Designing a minibinder against bacterial large ribosomal subunit protein uL1

Target sequence: MKKSKRYRVLLEKIEKDKIYDIDEAIGLLKELHSVKFDETVELSGKLGIDVKKLQQPIRGSVVLPHGTGKKVKVLVFAQGENIEKAKKAGADYVGGQEYIDKIKNGWLDFDAVVSTPDMMRHVATLGKILGPRGLMPSPKTGTVTFEVEKVINELKKGRVDFKVDREGNIHLPVGKISFPAEKLKENIITAVNALLNAKPQGAKGTYIRSLYLSLTMSPSIPLNVNKVLQLAKGM

Starting binder sequence: EEGYVGGKDFKKFSDMVEYVKKEIKKGRVEEVFFFGDDDLPKLFKENKDFIDFLKKRKDKKEITLIFYNEKGKLLKMESFFN

Computed backbone of the complex, before any changes:
Amino acid sequence: MKKSKRYRVLLEKIEKDKIYDIDEAIGLLKELHSVKFDETVELSGKLGIDVKKLQQPIRGSVVLPHGTGKKVKVLVFAQGENIEKAKKAGADYVGGQEYIDKIKNGWLDFDAVVSTPDMMRHVATLGKILGPRGLMPSPKTGTVTFEVEKVINELKKGRVDFKVDREGNIHLPVGKISFPAEKLKENIITAVNALLNAKPQGAKGTYIRSLYLSLTMSPSIPLNVNKVLQLAKGM
Amino acid sequence: EEGYVGGKDFKKFSDMVEYVKKEIKKGRVEEVFFFGDDDLPKLFKENKDFIDFLKKRKDKKEITLIFYNEKGKLLKMESFFN
């Protein structure tokens, strides 16, 4: 990534060693926005617990109240009456073997995949293509289900999945810089609440050590974790 | 990159186990989908060589075994996090 004069100017707008309240941070992000496209606002964080010692990774999902601002193309693998259910729920592509063949030939013009369980025997052949891109449907994320209408609606409404990495880091989108500040704040608080609800039982110590906000092309802004946690717990 | 194992048919359980072990050793597997009879999860659980293989991996990745019967019913999902 190029460290241009633009980026260095942005760094000057962030006070060194200052921890920002969420309202201040959102306001500053809007000042940092200097590119021509509608940048994604990302929430990042670091947990204080040792995730390597856990029996399972920390993961979860959240439907952001105002969405992510990204249009999500949903491909659904289904048969029988589930085809029409998926179409009525707003799926962009619905089918079976014809989409499996297209994907094997390089077609990837979708952002999310849902499959009914009875289609998984066929969809599993796509694992080596869809897996590395994070597109493979799985019962772990609820994207293998007969409840296709529910999942399609969640994906269209701005469902965001998150998983804490082995180093204790988390990253997730919380909207676009064009969102009103109030909508970004509500999304951020909701995302932090979801992370709090994903805390493993018996975990001790400071669960969330640090939180940051950033744009696609901006430096990160450190947040006051305690104040953000107070807002998230008051939901 | 990271991938999933599925879509290959086997006549013998032992051949399936060896194929899965080989694919996991390549280091591109996070989830393995099995399709078969309702007792398939029990057969895998009773295979001590395979269970030891999963528990003694050095790659520090989560491997999830996901079992379906032929009708698409989820029989079992189990993760090995070493």

All structures and binding effects described here are computed, not measured.

Trial 1 is E31Q/E62L/F81H, which is predicted to hinder binding severely. In the starting binder, strand residues Glu31 and Glu62 both form salt bridges with target Lys140, and Glu62 also pairs with Arg59 and Lys163. Binder Phe81 lies against the target's Leu54–Pro57 loop. The variant cannot be placed reliably. Removing acids from a positive patch is a likely cause, though the replacements are not tested separately.

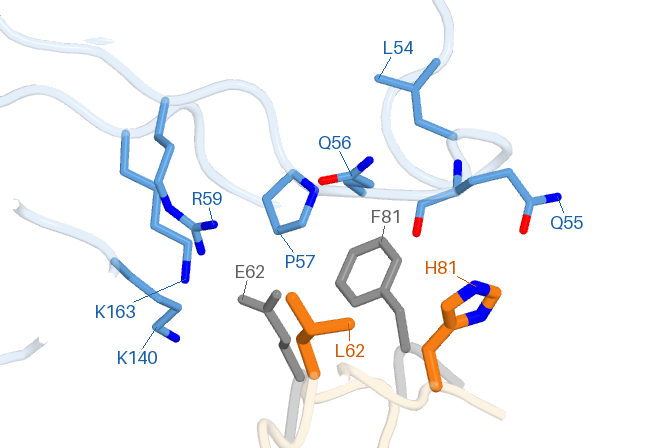
E62L and F81H on the earlier pose near target Pro57, Arg59 and Lys140, with old side chains gray, new ones orange and target residues blue. These views use one predicted model apiece and draw its polar contacts as dashes; the text follows the consensus of the predictions, so the two can differ.

In trial 2, E31D/F33L/F35Y compromises predicted affinity. Binder Glu31 hydrogen-bonds to target Ser138, while Phe33 and Phe35, on the same strand, cover the target helix around Met120. No dependable pose emerges for the variant. A shorter acid, a smaller hydrophobe and an added hydroxyl could each disturb the fit.

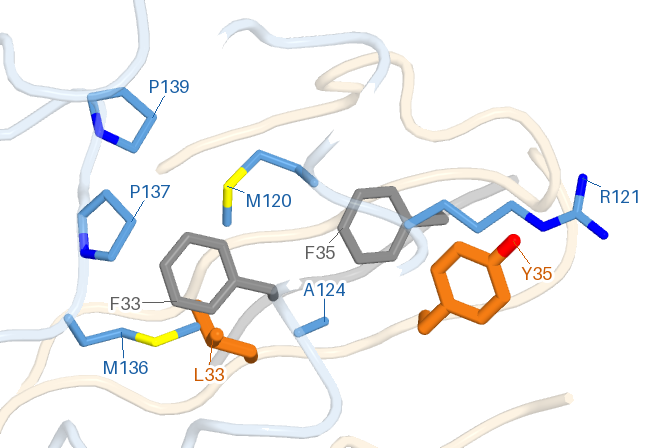
F33L and F35Y beside target Met120, Arg121, Ala124 and Met136.

Carrying R28K in trial 3, the binder is about unchanged in predicted binding. This loop position keeps its positive charge, and neither side chain makes lasting contact with the target.

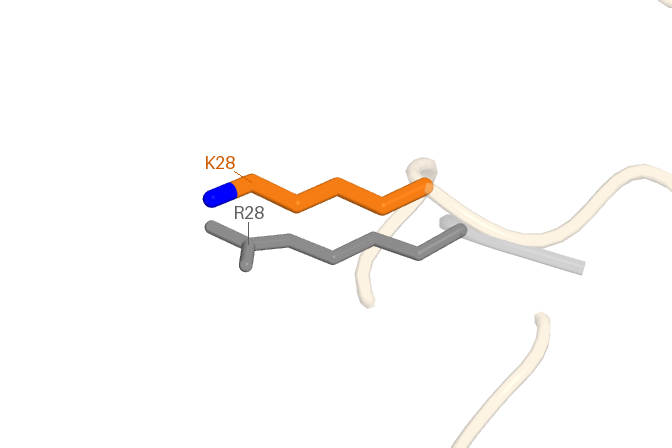
R28K, with no target residue near enough to draw.

In trial 4, F81Y is modelled as binding-neutral. Tyrosine keeps the ring against target Leu54, Gln55, Gln56 and Pro57 but loses touch with Arg166. The hydroxyl appears to add nothing at this loop.

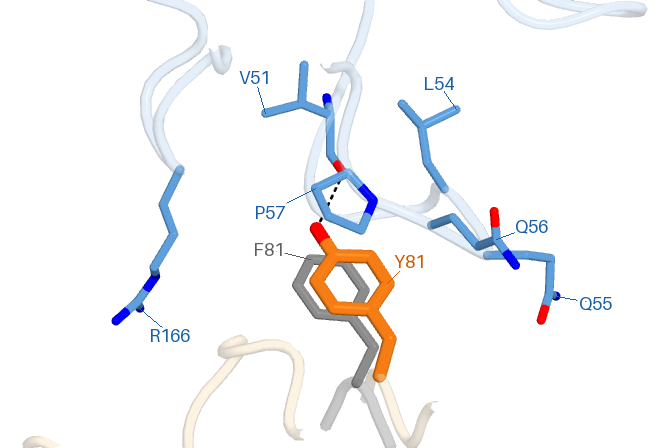
F81Y beside target Leu54 to Pro57 and Arg166.

In trial 5, M16Q/I24V/F81R spares predicted affinity. Positions 16 and 24, in the binder's helix, do not engage the target, and Arg81 retains only target Gln55. The binder settles differently: its Val5 meets target Met136, and its Glu62 leaves Pro57, Arg59 and Lys163. Neither the ring at 81 nor those Glu62 contacts seem indispensable.

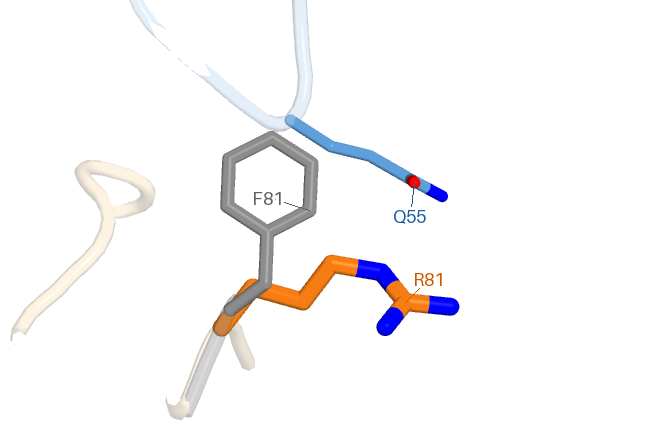
F81R near target Gln55, with the old binder laid onto the new pose.

With E1D/E70H/F81I in trial 6, computed binding stays about level. The binder's first residue loses target Pro132, loop residue 70 trades its salt bridge with target Arg121 for a hydrogen bond, and Ile81 touches only target Pro57. The lost contacts appear peripheral. The starting binder remains the best design so far.

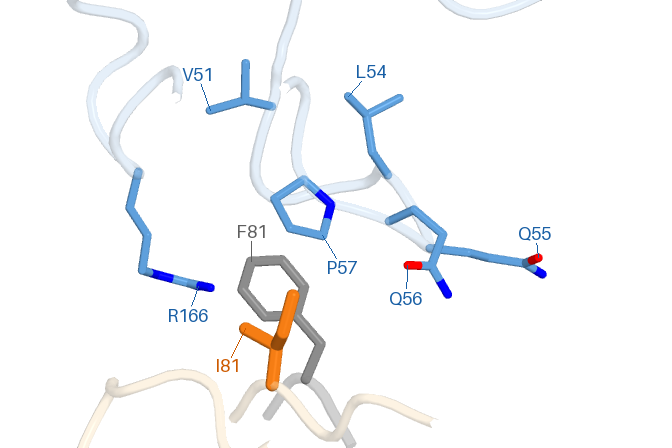
F81I beside target Leu54 to Pro57 and Arg166.

In trial 7, G7D/R28K/Y68F is predicted to help binding. Binder loop residue Gly7 only grazes target Thr125, whereas Asp7 forms a salt bridge with Lys128. On a binder strand, Tyr68 touches target Pro117, and Phe68 adds Met120 and Val144, perhaps because a ring without a hydroxyl suits this nonpolar patch. Binder Leu74 also gains target Pro139. R28K was neutral alone, so the other replacements probably matter more, though neither is isolated. All three are carried forward.

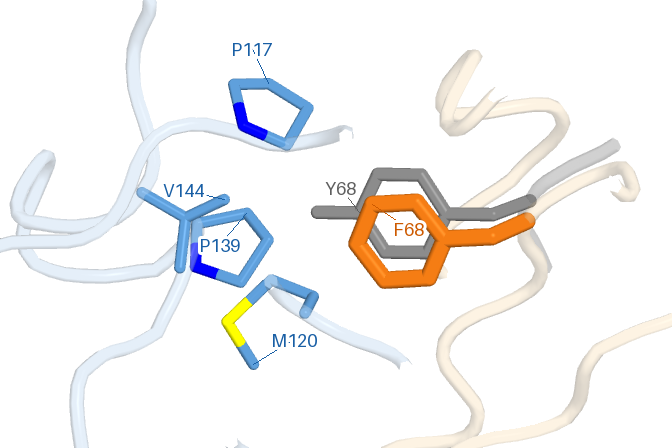
Y68F among target Pro117, Met120, Pro139 and Val144.

In trial 8, F33L leaves predicted affinity close to that of the best design so far. Leucine only brushes target Met120, Ala124 and Met136, which the phenyl ring covers. New contacts elsewhere, binder Lys60 with target Lys52 and binder Phe81 with target Leu54, may compensate. This suggests that F33L alone does not explain trial 2. Phe33 stays.

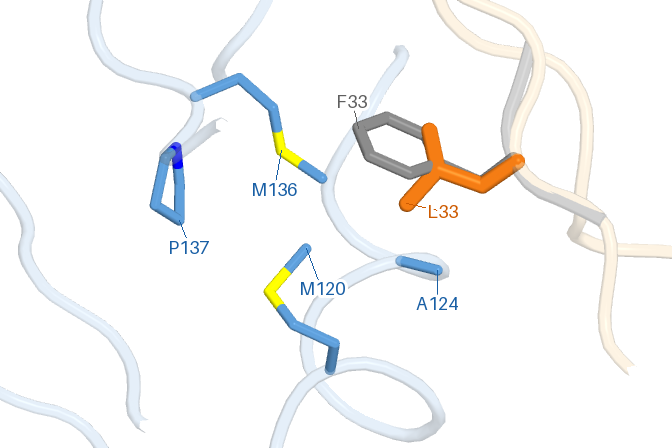
F33L facing target Met120, Ala124, Met136 and Pro137.

Carrying E70G in trial 9, the binder is essentially unchanged in modelled binding. Glycine gives up the salt bridge with target Arg121, while binder Tyr4 and Phe81 pick up target Met136 and Leu54, respectively. As in trial 6, this ion pair seems expendable, perhaps because water competes for both charges. Glu70 stays.

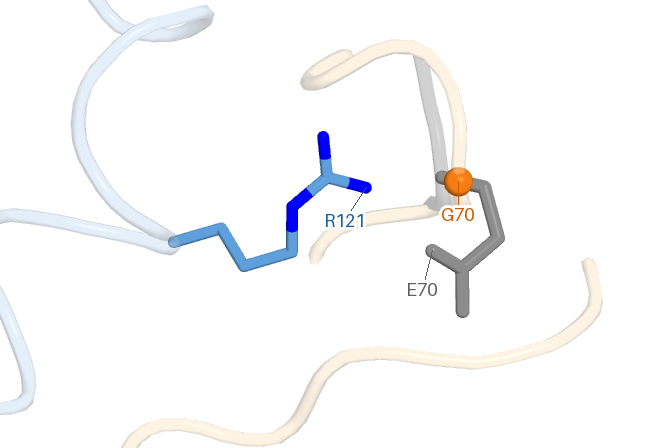
E70G next to target Arg121.

In trial 10, G3L/K60G/M77Y helps predicted binding. On the binder's first strand, Leu3 rests against target Lys128, which glycine does not engage. Position 60 only skims target Arg166 before and after, but dropping the lysine may ease charge repulsion. Tyr77 keeps methionine's partners, target Pro139 and Lys140, and offers a flat face to the proline ring and the lysine's carbon chain. The credit cannot be divided, and all three replacements join the best design so far.

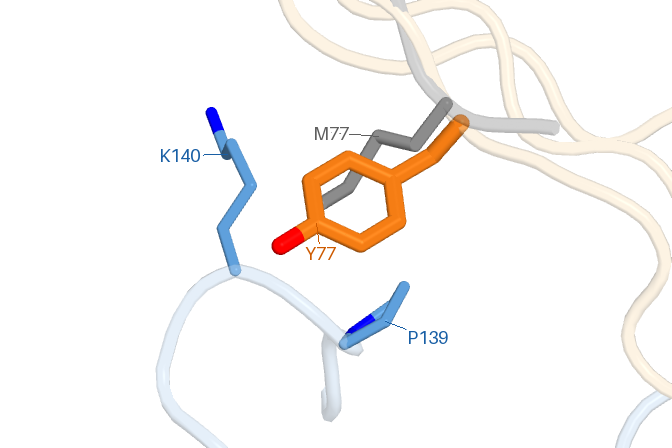
M77Y against target Pro139 and Lys140.

In trial 11, L3K/E31G/E62Q sharply compromises predicted affinity. The variant has no trustworthy pose. It puts a positive charge where binder Leu3 meets target Lys128, and removes both acids that pair with target Lys140. Trial 1 also removes those acids and fares similarly, which points to charge pairing here without singling out either glutamate.

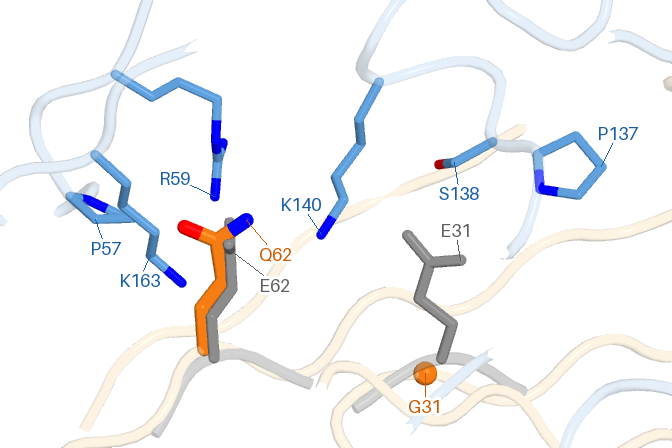
E62Q and E31G on the earlier pose, near target Arg59, Ser138, Lys140 and Lys163.

Carrying I66W in trial 12, the binder is greatly impaired in predicted binding. Ile66 projects from a binder strand onto target Pro139, and with tryptophan the complex cannot be modelled with confidence. The indole is probably too bulky for this snug spot. Ile66 stays.

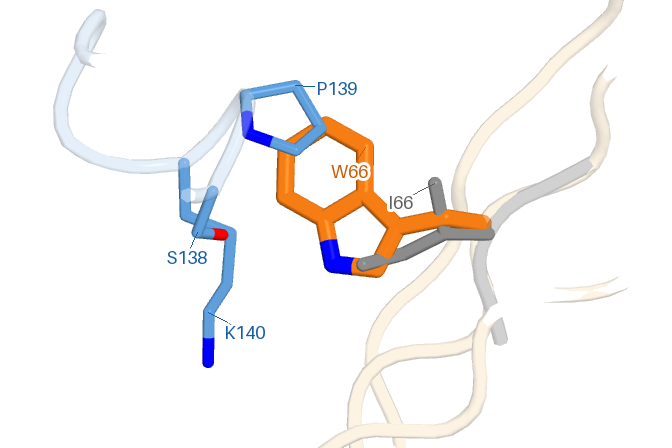
I66W on the earlier pose, near target Ser138, Pro139 and Lys140.

In trial 13, E2L is predicted to hinder binding strongly. Glu2, in the binder's opening loop, lies lightly against target Gly127, Gly131 and Pro132. Leucine instead occupies target Ala124 and Met136, and the binder moves. Its Tyr4 gains target Met120, but Phe33 loses Ala124 and Met136, and Phe35 loses Met120. The new hydrophobe seems to compete with the binder's own rings for their surface. Glu2 stays.

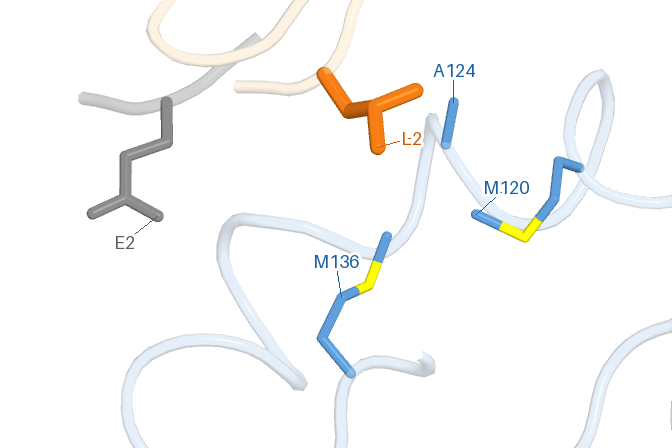
E2L near target Met120, Ala124 and Met136, with the old binder laid onto the new pose.

In trial 14, V32Y boosts predicted affinity. Neither valine nor tyrosine at this strand position holds a contact with the target, so the effect appears indirect. Target Lys128 gains a hydrogen bond from binder Tyr19, a salt bridge with Glu23 and a contact with Val29, while binder Glu31 loses some packing against target Lys140. The larger ring may adjust how the binder's helix sits on its sheet. V32Y is carried forward.

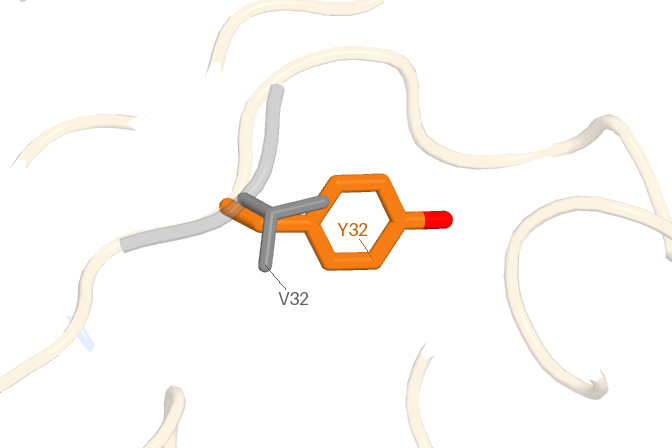
V32Y, with no target residue within drawing range.

Carrying E23A/F35Y/L74Q in trial 15, the binder is heavily impaired in computed binding. Ala23 cannot form the salt bridge with target Lys128, and binder Tyr19 loses its hydrogen bond there too. Tyr35 hydrogen-bonds to the backbone of target Met120 and Arg121 but gives up Ala124. Gln74 still touches target Pro139, now with a polar side chain. Releasing Lys128 and adding polarity to nonpolar contacts could both contribute, and none of the replacements is kept.

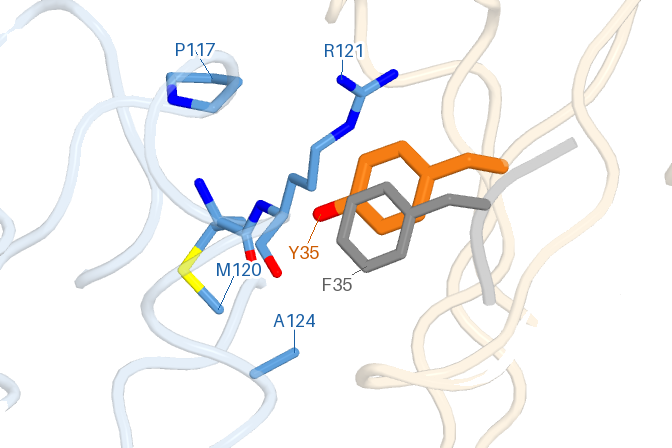
F35Y beside target Pro117, Met120, Arg121 and Ala124.

In trial 16, F33Y is predicted to hinder binding. The ring still covers target Met120, Ala124 and Met136, and its hydroxyl adds a hydrogen bond to the backbone of Pro137, so the contacts alone do not explain the loss. Burying the hydroxyl may cost more than the bond returns, which would fit the tolerance of nonpolar leucine here.

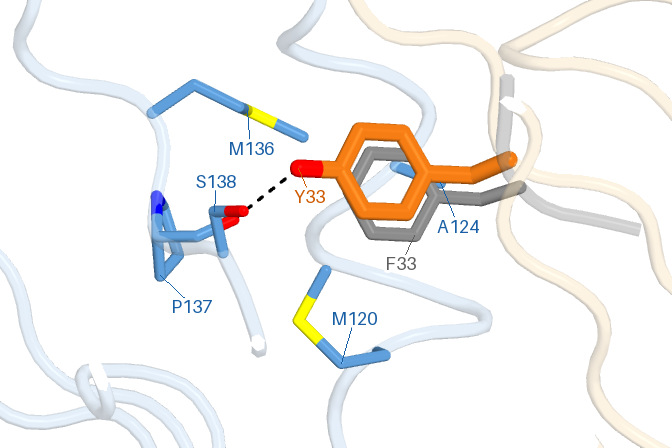
F33Y among target Met120, Ala124, Met136, Pro137 and Ser138.

The best design overall comes from trial 14 and carries G3L/G7D/R28K/V32Y/K60G/Y68F/M77Y. It is predicted to bind far better than the start, with a confidently modelled interface.

Final binder sequence: EELYVGDKDFKKFSDMVEYVKKEIKKGKVEEYFFFGDDDLPKLFKENKDFIDFLKKRKDGKEITLIFFNEKGKLLKYESFFN

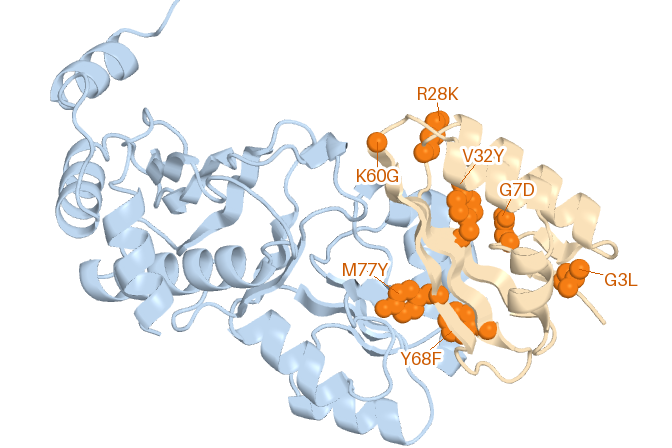
The final complex, with the target pale blue, the binder pale orange and side chains that differ from the start as orange spheres.

The predictions favor a nonpolar binder sheet flanked by acids. Binder Phe33, Phe35 and Phe68 cover the target surface formed by Pro117, Met120, Ala124 and Met136, and phenylalanine fares better than tyrosine at 33 and, with other replacements present, at 35 and 68. Target Pro139 takes the compact Ile66, with Leu74 and Tyr77 alongside. Target Lys140 is held by binder Glu31, Glu62 and Thr64, with Glu62 also reaching Arg59. Target Lys128 is met by binder Tyr19, Glu23 and Val29, apparently with indirect help from Tyr32. In the final model, binder Asp7 rests against target Thr125 and Leu3 has no lasting contact, so their earlier links to Lys128 may not be essential. Binder positions 70 and 81 tolerate varied side chains.

The predictions argue against stripping the acids that face target Lys140 or Lys128, putting a bulky ring at binder position 66, placing a competing hydrophobe at position 2, or adding a hydroxyl to the ring at 33, even when it gains a hydrogen bond.